# Editing a nanobody against an IPT/TIG domain-containing protein

The target was an IPT/TIG domain-containing protein from an Acidobacteriota bacterium.

Target sequence: MRFTGLPLAIVLTVGCGAGNHDPKTTFGTSFTPPALMELSPHTVPVNSVPFTMTVMGANFRADAVVFWNDIPQSTRFISSTQLQVVLTDADLMQFGLAHVFVRTGGQNSNTINFDVTAQ

Starting nanobody, numbered sequentially along the chain: QVQLQESGGGLVQAGGSLRLSCAASGSISDDYMITWYRQAPGKQREWVATMFGDGRKFYASSVEGRFTLSRDNAKNTVYLQMNSLKPEDTAVYYCNLFQGFRQYWGQGTQVTVSS

In silico complex, binder last:
Amino acid sequence: MRFTGLPLAIVLTVGCGAGNHDPKTTFGTSFTPPALMELSPHTVPVNSVPFTMTVMGANFRADAVVFWNDIPQSTRFISSTQLQVVLTDADLMQFGLAHVFVRTGGQNSNTINFDVTAQ
Amino acid sequence: QVQLQESGGGLVQAGGSLRLSCAASGSISDDYMITWYRQAPGKQREWVATMFGDGRKFYASSVEGRFTLSRDNAKNTVYLQMNSLKPEDTAVYYCNLFQGFRQYWGQGTQVTVSS
């Protein structure tokens, strides 16, 4: 039994409960919103070369897309807890905080900031 | 290598429609990402819309509901149908292909929306 039920309140708070209480019939969207927990790396200098960032979290589905400052990024689904994202030179040309979230199953995760530092 | 060619730009009155094409020549993988950007004179490049090889589509809030992505895989072409055009949509529109950790840019096509 992987996930059962619809515990929306648990998803938005620092979590109690794993899994859902009671499964419903299949919908076109997930009942459990994704959670974004960690970016690796979480900081690089401005004008760094393109690289692959690992995104750790929960409730990722195969349709997951990572957004960087509201722009969708090339995202590879690894598992329900891990994604890989390619950041390009265009993403890294401006120093400052980039807002990162995951959308999957029609729902958005919380946001974590990635720090593109001044050199 | 891949080359991209945008077409379908032009002059249109506000409220009108245009369809842009982004035609790719060369080898296209299954895991591609096609993105439309636009740039008005004196402004930074703005994201417009993105289509993934699996058919998922995403739109900037300023164009959602008015612009629609589609594709013809036999022609290796992605389309941007632009309806209800406004003067603020005036820009050079560029398509960008991302695959295999490489980006490819077209030369752009001008869209001018008169009031």
């Amino acid at each position: 039994m992987r996930f059962t039920g619809l515990p929306l309140a648990i998803v938005l708070t620092v979590g109690c409960g794993a899994g859902n209480h009671d499964p419903k019939t299949t919908f076109g969207t997930s009942f459990t919103p994704p959670a974004l927990m960690e970016l690796s790396p979480h900081t690089v200098p401005v004008n760094s070369v393109p690289f692959t960032m690992t995104v750790m979290g929960a409730n990722f589905r195969a349709d997951a897309v990572v957004f960087w400052n509201d722009i969708p990024q090339s995202t590879r689904f690894i598992s329900s807890t891990q994604l890989q994202v390619v950041l390009t030179d265009a993403d890294l040309m401006q120093f400052g905080l980039a807002h990162v979230f995951v959308r999957t199953g029609g729902q958005n995760s919380n946001t974590i900031n990635f720090d593109v530092t001044a050199q | 290598q891949v080359q991209l060619q945008e077409s379908g730009g032009g002059l249109v009155q506000a409220g009108g429609s245009l369809r842009l094409s982004c035609a790719a020549s060369g080898s296209i993988s299954d895991d591609y990402m096609i993105t439309w950007y636009r740039q008005a004179p004196g402004k930074q490049r703005e994201w417009v819309a993105t289509m993934f090889g699996d058919g998922r589509k995403f739109y900037a809030s300023s164009v959602e509901g008015r612009f629609t992505l589609s594709r013809d895989n036999a022609k290796n072409t992605v389309y941007l149908q632009m309806n209800s055009l406004k003067p603020e949509d005036t820009a050079v529109y560029y398509c960008n292909l991302f695959q295999g950790f490489r980006q490819y840019w077209g030369q752009g096509t001008q869209v001018t929306v008169s009031s």

All structures and outcomes here are computed predictions, and none was measured experimentally.

Mutant 1. F52R+F101Y changed CDR2's F52, which lay against target V65 and P72, and CDR3's F101, which touched target V86. The variant was predicted to be a much weaker binder than the parent sequence and could not be placed reliably. Adding polarity at nonpolar contacts was a plausible cause, though either edit could have been responsible.

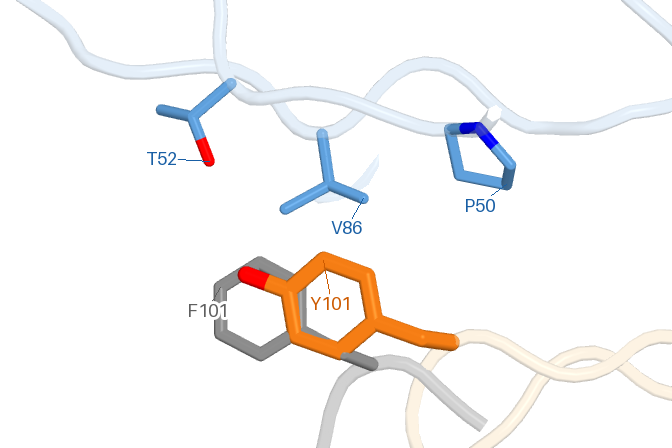
F101Y near target P50, T52 and V86, with the old side chain gray, the new one orange and target residues blue. Dashes in these pictures mark polar contacts in a single prediction; some don't hold up in repeat predictions, and the text doesn't count them.

Mutant 2. M33F+R56Y replaced CDR1's M33, which touched target S74, and CDR2's R56, which hydrogen-bonded to the backbone of target D63. With these edits, the nanobody was expected to bind far more loosely. No dependable pose emerged; perhaps the rigid rings fitted poorly where flexible side chains had been.

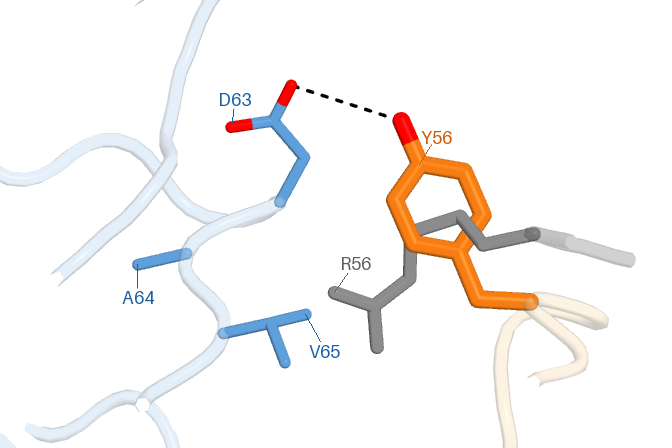
R56Y near target D63, A64 and V65.

Mutant 3. F98Y added a hydroxyl to a CDR3 ring resting on target S74 and V86. Versus the parent sequence, this was probably the weaker binder. Its placement was uncertain, but the ring may have had no room to grow.

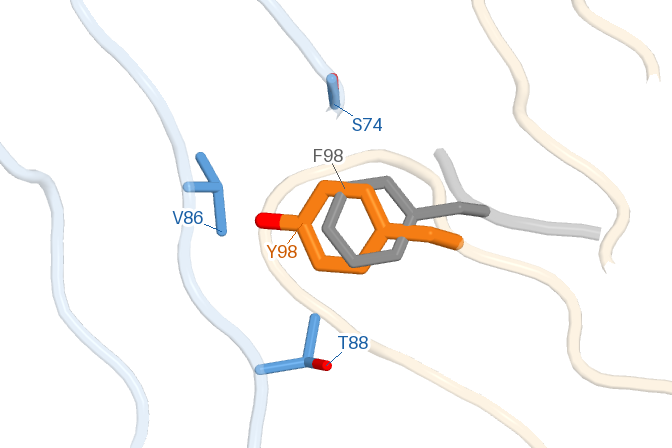
F98Y near target S74, V86 and T88.

Mutant 4. F52Y+F58H altered two CDR2 rings that shared target P72, with F52 also touching target V65 and F58 target F67. Predicted affinity fell sharply, and the model settled on no convincing complex. Both replacements were more polar, which probably suited this hydrophobic patch badly.

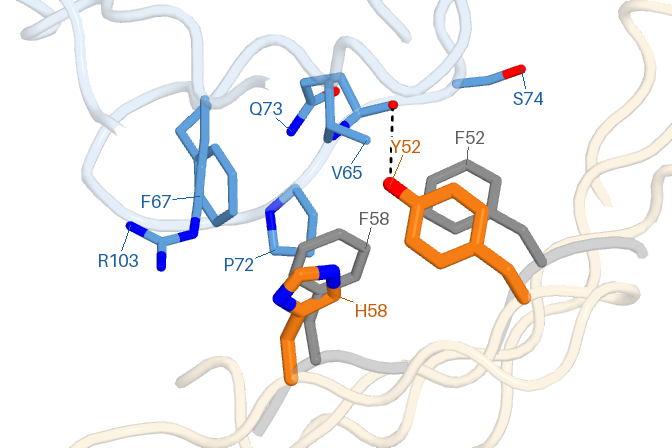
F52Y+F58H near target V65, F67 and P72.

Mutant 5. F52D+F101M removed the rings covering target V65, P72 and V86. The variant was modelled as a far weaker binder, with no trustworthy pose. Burying a carboxylate against valine and proline would be costly, although the methionine may also have contributed.

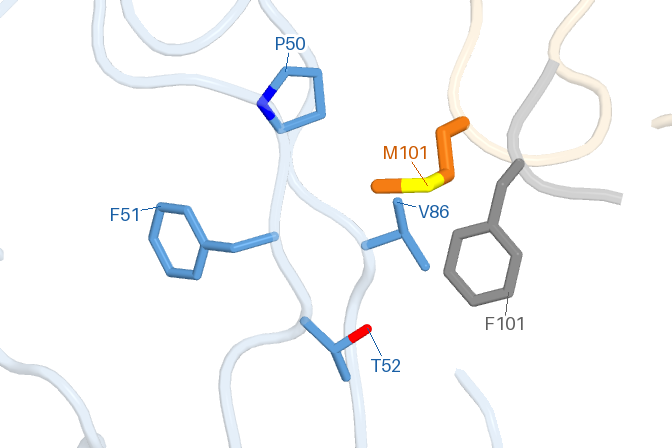
F101M near target P50, F51, T52 and V86.

Mutant 6. R56Y, alone this time, replaced the arginine bonded to the backbone of target D63. The nanobody was predicted to bind much more loosely and could not be positioned with confidence. Tyrosine presumably could not reproduce arginine's hydrogen bond or its charge beside an aspartate. This edit could by itself have accounted for mutant 2.

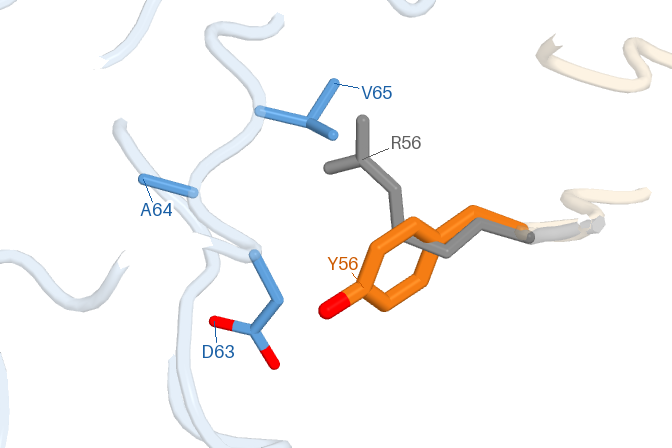
R56Y near target D63, A64 and V65, with the variant laid onto the parent's pose.

Mutant 7. F101Y+Q103H changed the CDR3 residues touching target V86 and T88, respectively. Against the parent sequence, this was likely the weaker binder. Without a reliable structure, neither the added hydroxyl nor the imidazole could be singled out.

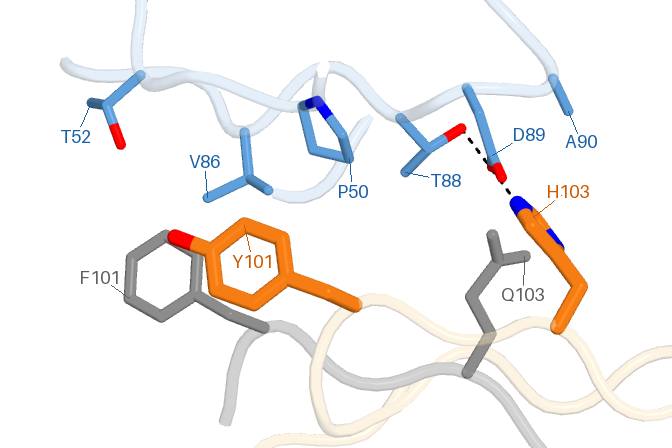
F101Y+Q103H near target P50, V86, T88 and D89.

Mutant 8. M33D+I34V edited CDR1, where M33 lay against target S74 and I34 made no consistent contact. Predicted affinity rose substantially, and this became the parent sequence. D33 hydrogen-bonded to target S74. Binder Y37, F52 and F101 picked up target A90, Q73 and Q84, respectively, while binder T50 eased off target P72. Aspartate plausibly suited the serine hydroxyl better than methionine had, but V34, still without steady contact, might have helped by reshaping the loop.

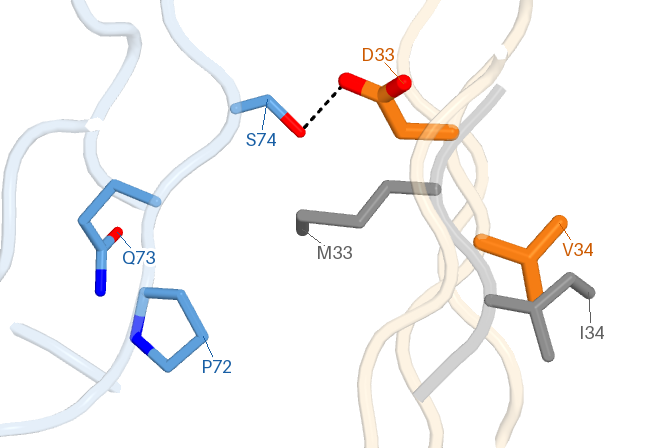
M33D+I34V near target P72, Q73 and S74.

Mutant 9. T50I changed a CDR2 threonine that only grazed target P72. The variant was predicted to bind about as well as the parent sequence and was not kept. Isoleucine did settle against the proline, but that extra contact apparently added little.

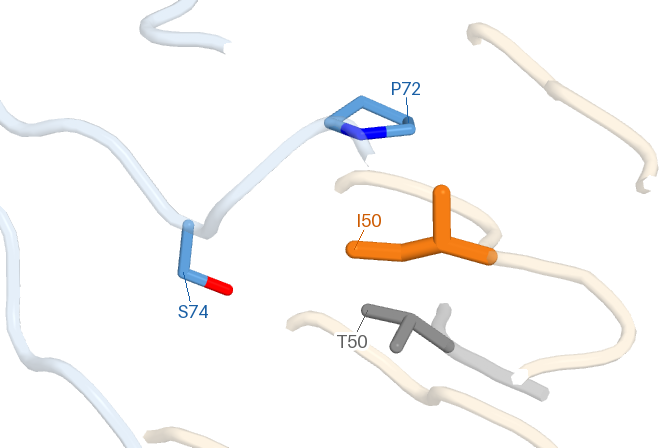
T50I near target P72 and S74.

Mutant 10. F52L+Q103N shrank F52, then on target V65, P72 and Q73, and Q103, which touched target T88 and hydrogen-bonded to the backbone of target V86. Binding was expected to be far looser. L52 kept only V65 and N103 only T88, although binder T50 regained target P72. Lost ring coverage, the lost hydrogen bond or both could have been responsible.

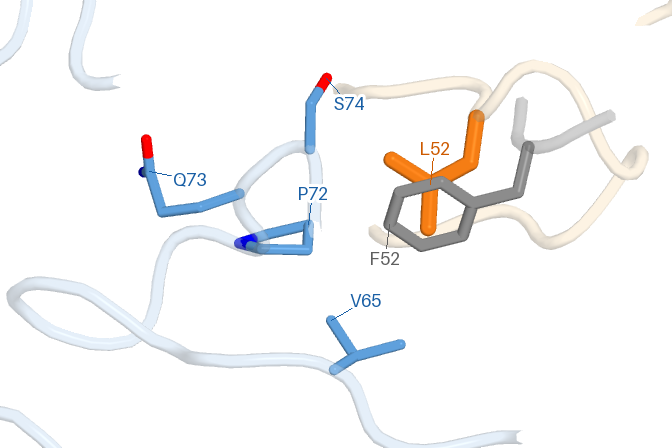
F52L near target V65, P72, Q73 and S74.

Mutant 11. Q103S shortened the same glutamine, which lay along target V86 and T88. Versus the parent sequence, this was predicted to be much the stronger binder, and it was carried forward. S103 hydrogen-bonded to target D89, so the bond to V86 had evidently been dispensable. The interface also shifted: binder F52 traded target V65 for S74, F58 reached target V65, F98 reached target P50, and D33 lost its bond to target S74. A small hydroxyl probably suited the carboxylate and let the nanobody reseat.

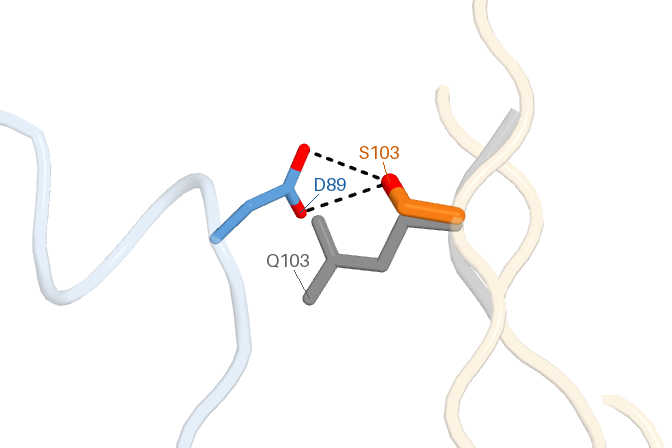
Q103S near target D89, with the old binder laid onto the new pose.

Mutant 12. F98W enlarged a ring now touching target P50, V86 and T88. Computed affinity fell steeply. W98 lost V86 and binder F101 lost target P50, even though binder D33, T50 and F52 recovered target S74, P72 and V65. As with tyrosine, extra bulk here seemed hard to accommodate.

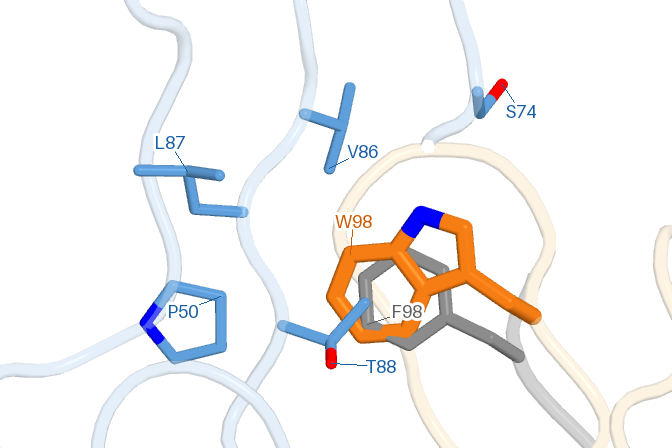
F98W near target P50, V86 and T88.

Mutant 13. F98Q replaced that same ring on target P50, V86 and T88 with an amide. The variant was modelled as a stronger binder and became the parent sequence. Q98 kept T88 and hydrogen-bonded to the backbone of target V86. Binder D33, T50 and F52 recovered the same contacts as in mutant 12, so the likelier explanation was a slimmer side chain able to pair with the target's strand.

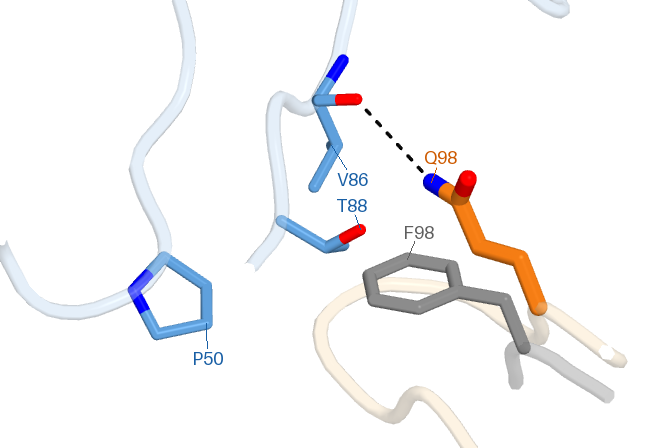
F98Q near target P50, V86 and T88.

Mutant 14. F52R+F58A removed the rings that together covered target V65, F67 and P72 through S74. The nanobody was predicted to bind far more loosely, and no credible pose was found. A charge and a methyl group were probably poor substitutes for so much aromatic surface.

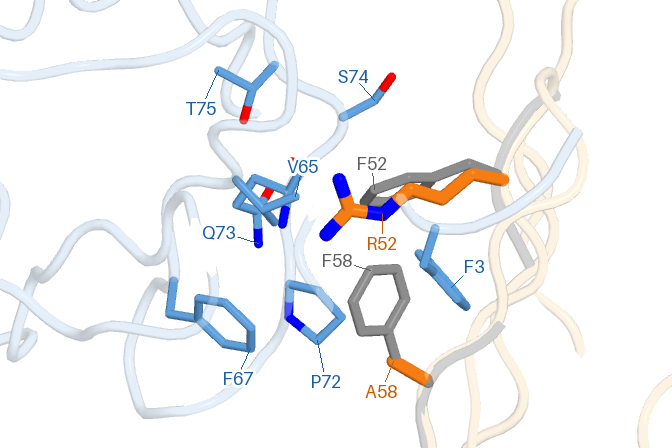
F52R+F58A near target V65, F67 and P72, with the variant laid onto the parent's pose.

Mutant 15. F58H changed only the ring on target V65, F67 and P72. Versus the parent sequence, it was probably the weaker binder. H58 retained just P72, binder R56 lost its bond to target D63, and framework W105 left target M93. The smaller, polar ring apparently covered the hydrophobic patch less well.

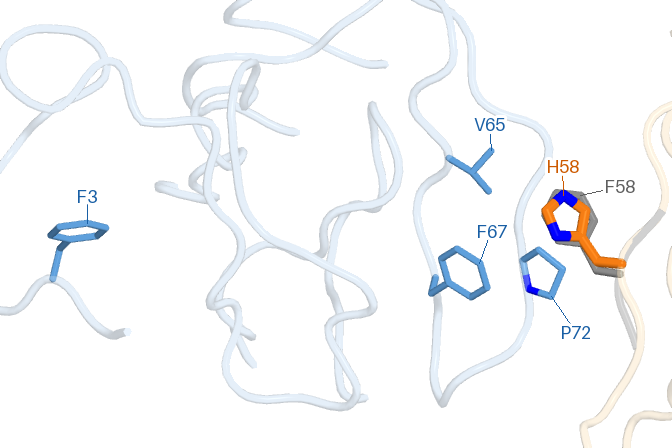
F58H near target V65, F67 and P72.

Mutant 16. N96T+G100H altered CDR3, where N96 brushed target A90 and G100 skimmed target V86 and T88. Predicted affinity dropped markedly. Neither new residue made steady contact, binder Q98 lost its backbone bond, and binder T50 and F52 slipped off target P72 and V65. The loop may have needed glycine's flexibility, though the edits were not separated.

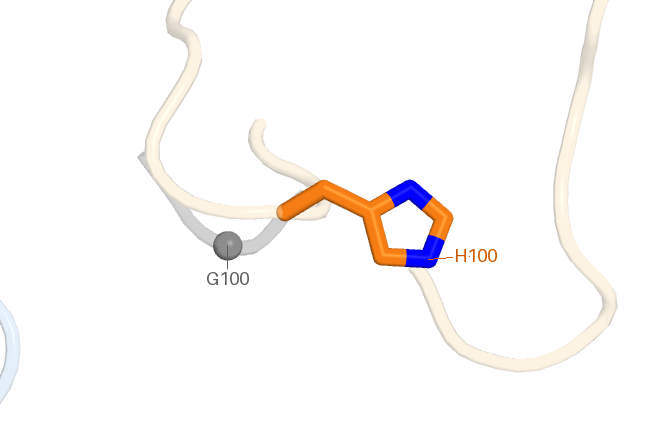
G100H, with no target residue close enough to be drawn.

Mutant 17. F52Y+F58M changed the CDR2 rings around target V65, F67 and P72. The variant was predicted to be a much weaker binder and had no reliable pose. Even these conservative replacements, taken together, seemed to spoil the fit.

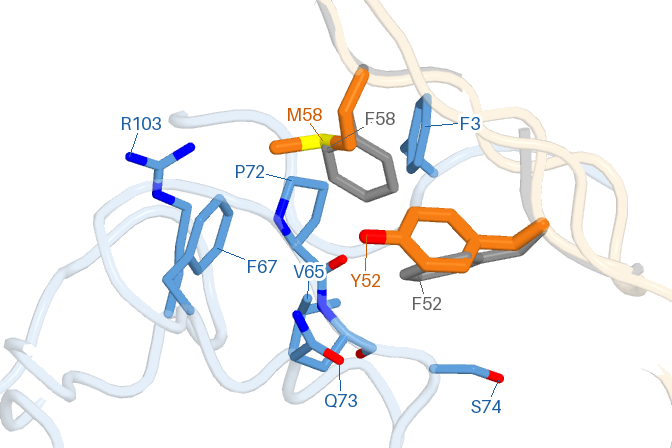
F52Y+F58M near target V65, F67 and P72, with the variant laid onto the parent's pose.

Mutant 18. F58S+F101Y changed F58, on target V65, F67 and P72, and F101, now on target P50, F51 and V86. Binding was expected to be much looser, and the complex could not be modelled confidently. Each edit brought a hydroxyl to a nonpolar patch, and serine also gave up the ring.

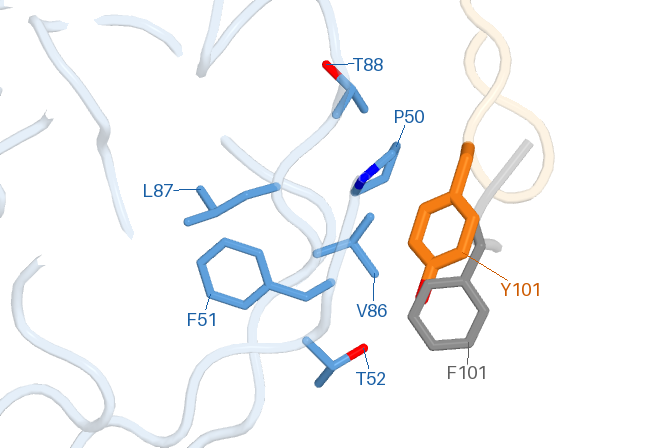
F101Y near target P50, F51 and V86.

The best design was mutant 13, carrying M33D+I34V+F98Q+Q103S. It had a confidently modelled interface and was predicted to bind far better than the starting nanobody.

Final sequence: QVQLQESGGGLVQAGGSLRLSCAASGSISDDYDVTWYRQAPGKQREWVATMFGDGRKFYASSVEGRFTLSRDNAKNTVYLQMNSLKPEDTAVYYCNLQQGFRSYWGQGTQVTVSS

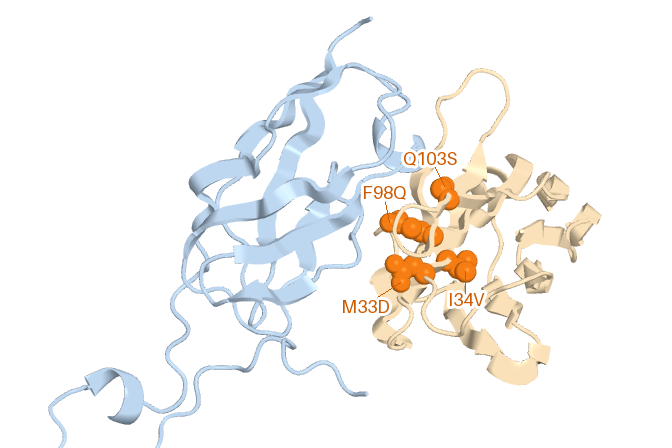
The final complex, with the target pale blue, the binder pale orange and side chains that differ from the start as orange spheres.

The predictions favored hydrophobic rings over two target patches. Binder F52 and F58 covered the one around target V65, F67 and P72, beside framework W47 on target I71 and P72. Binder F101 covered target P50, F51 and V86. Of these, only F58 was edited alone, so the case for F52 and F101 rested on paired edits.

Around those patches, the predictions favored well-placed hydrogen bonds: binder R56 to the target D63 backbone, Q98 to the target V86 backbone, S103 to target D89, and D33, introduced together with V34, to target S74. Framework W105 also bonded to target D89 and lay against target A90 and M93.

The predictions argued against polar or smaller replacements for the three phenylalanines, tyrosine at binder position 56, larger rings at 98, and changing N96 and G100 together. More hydrophobic bulk at binder position 50 brought no predicted gain.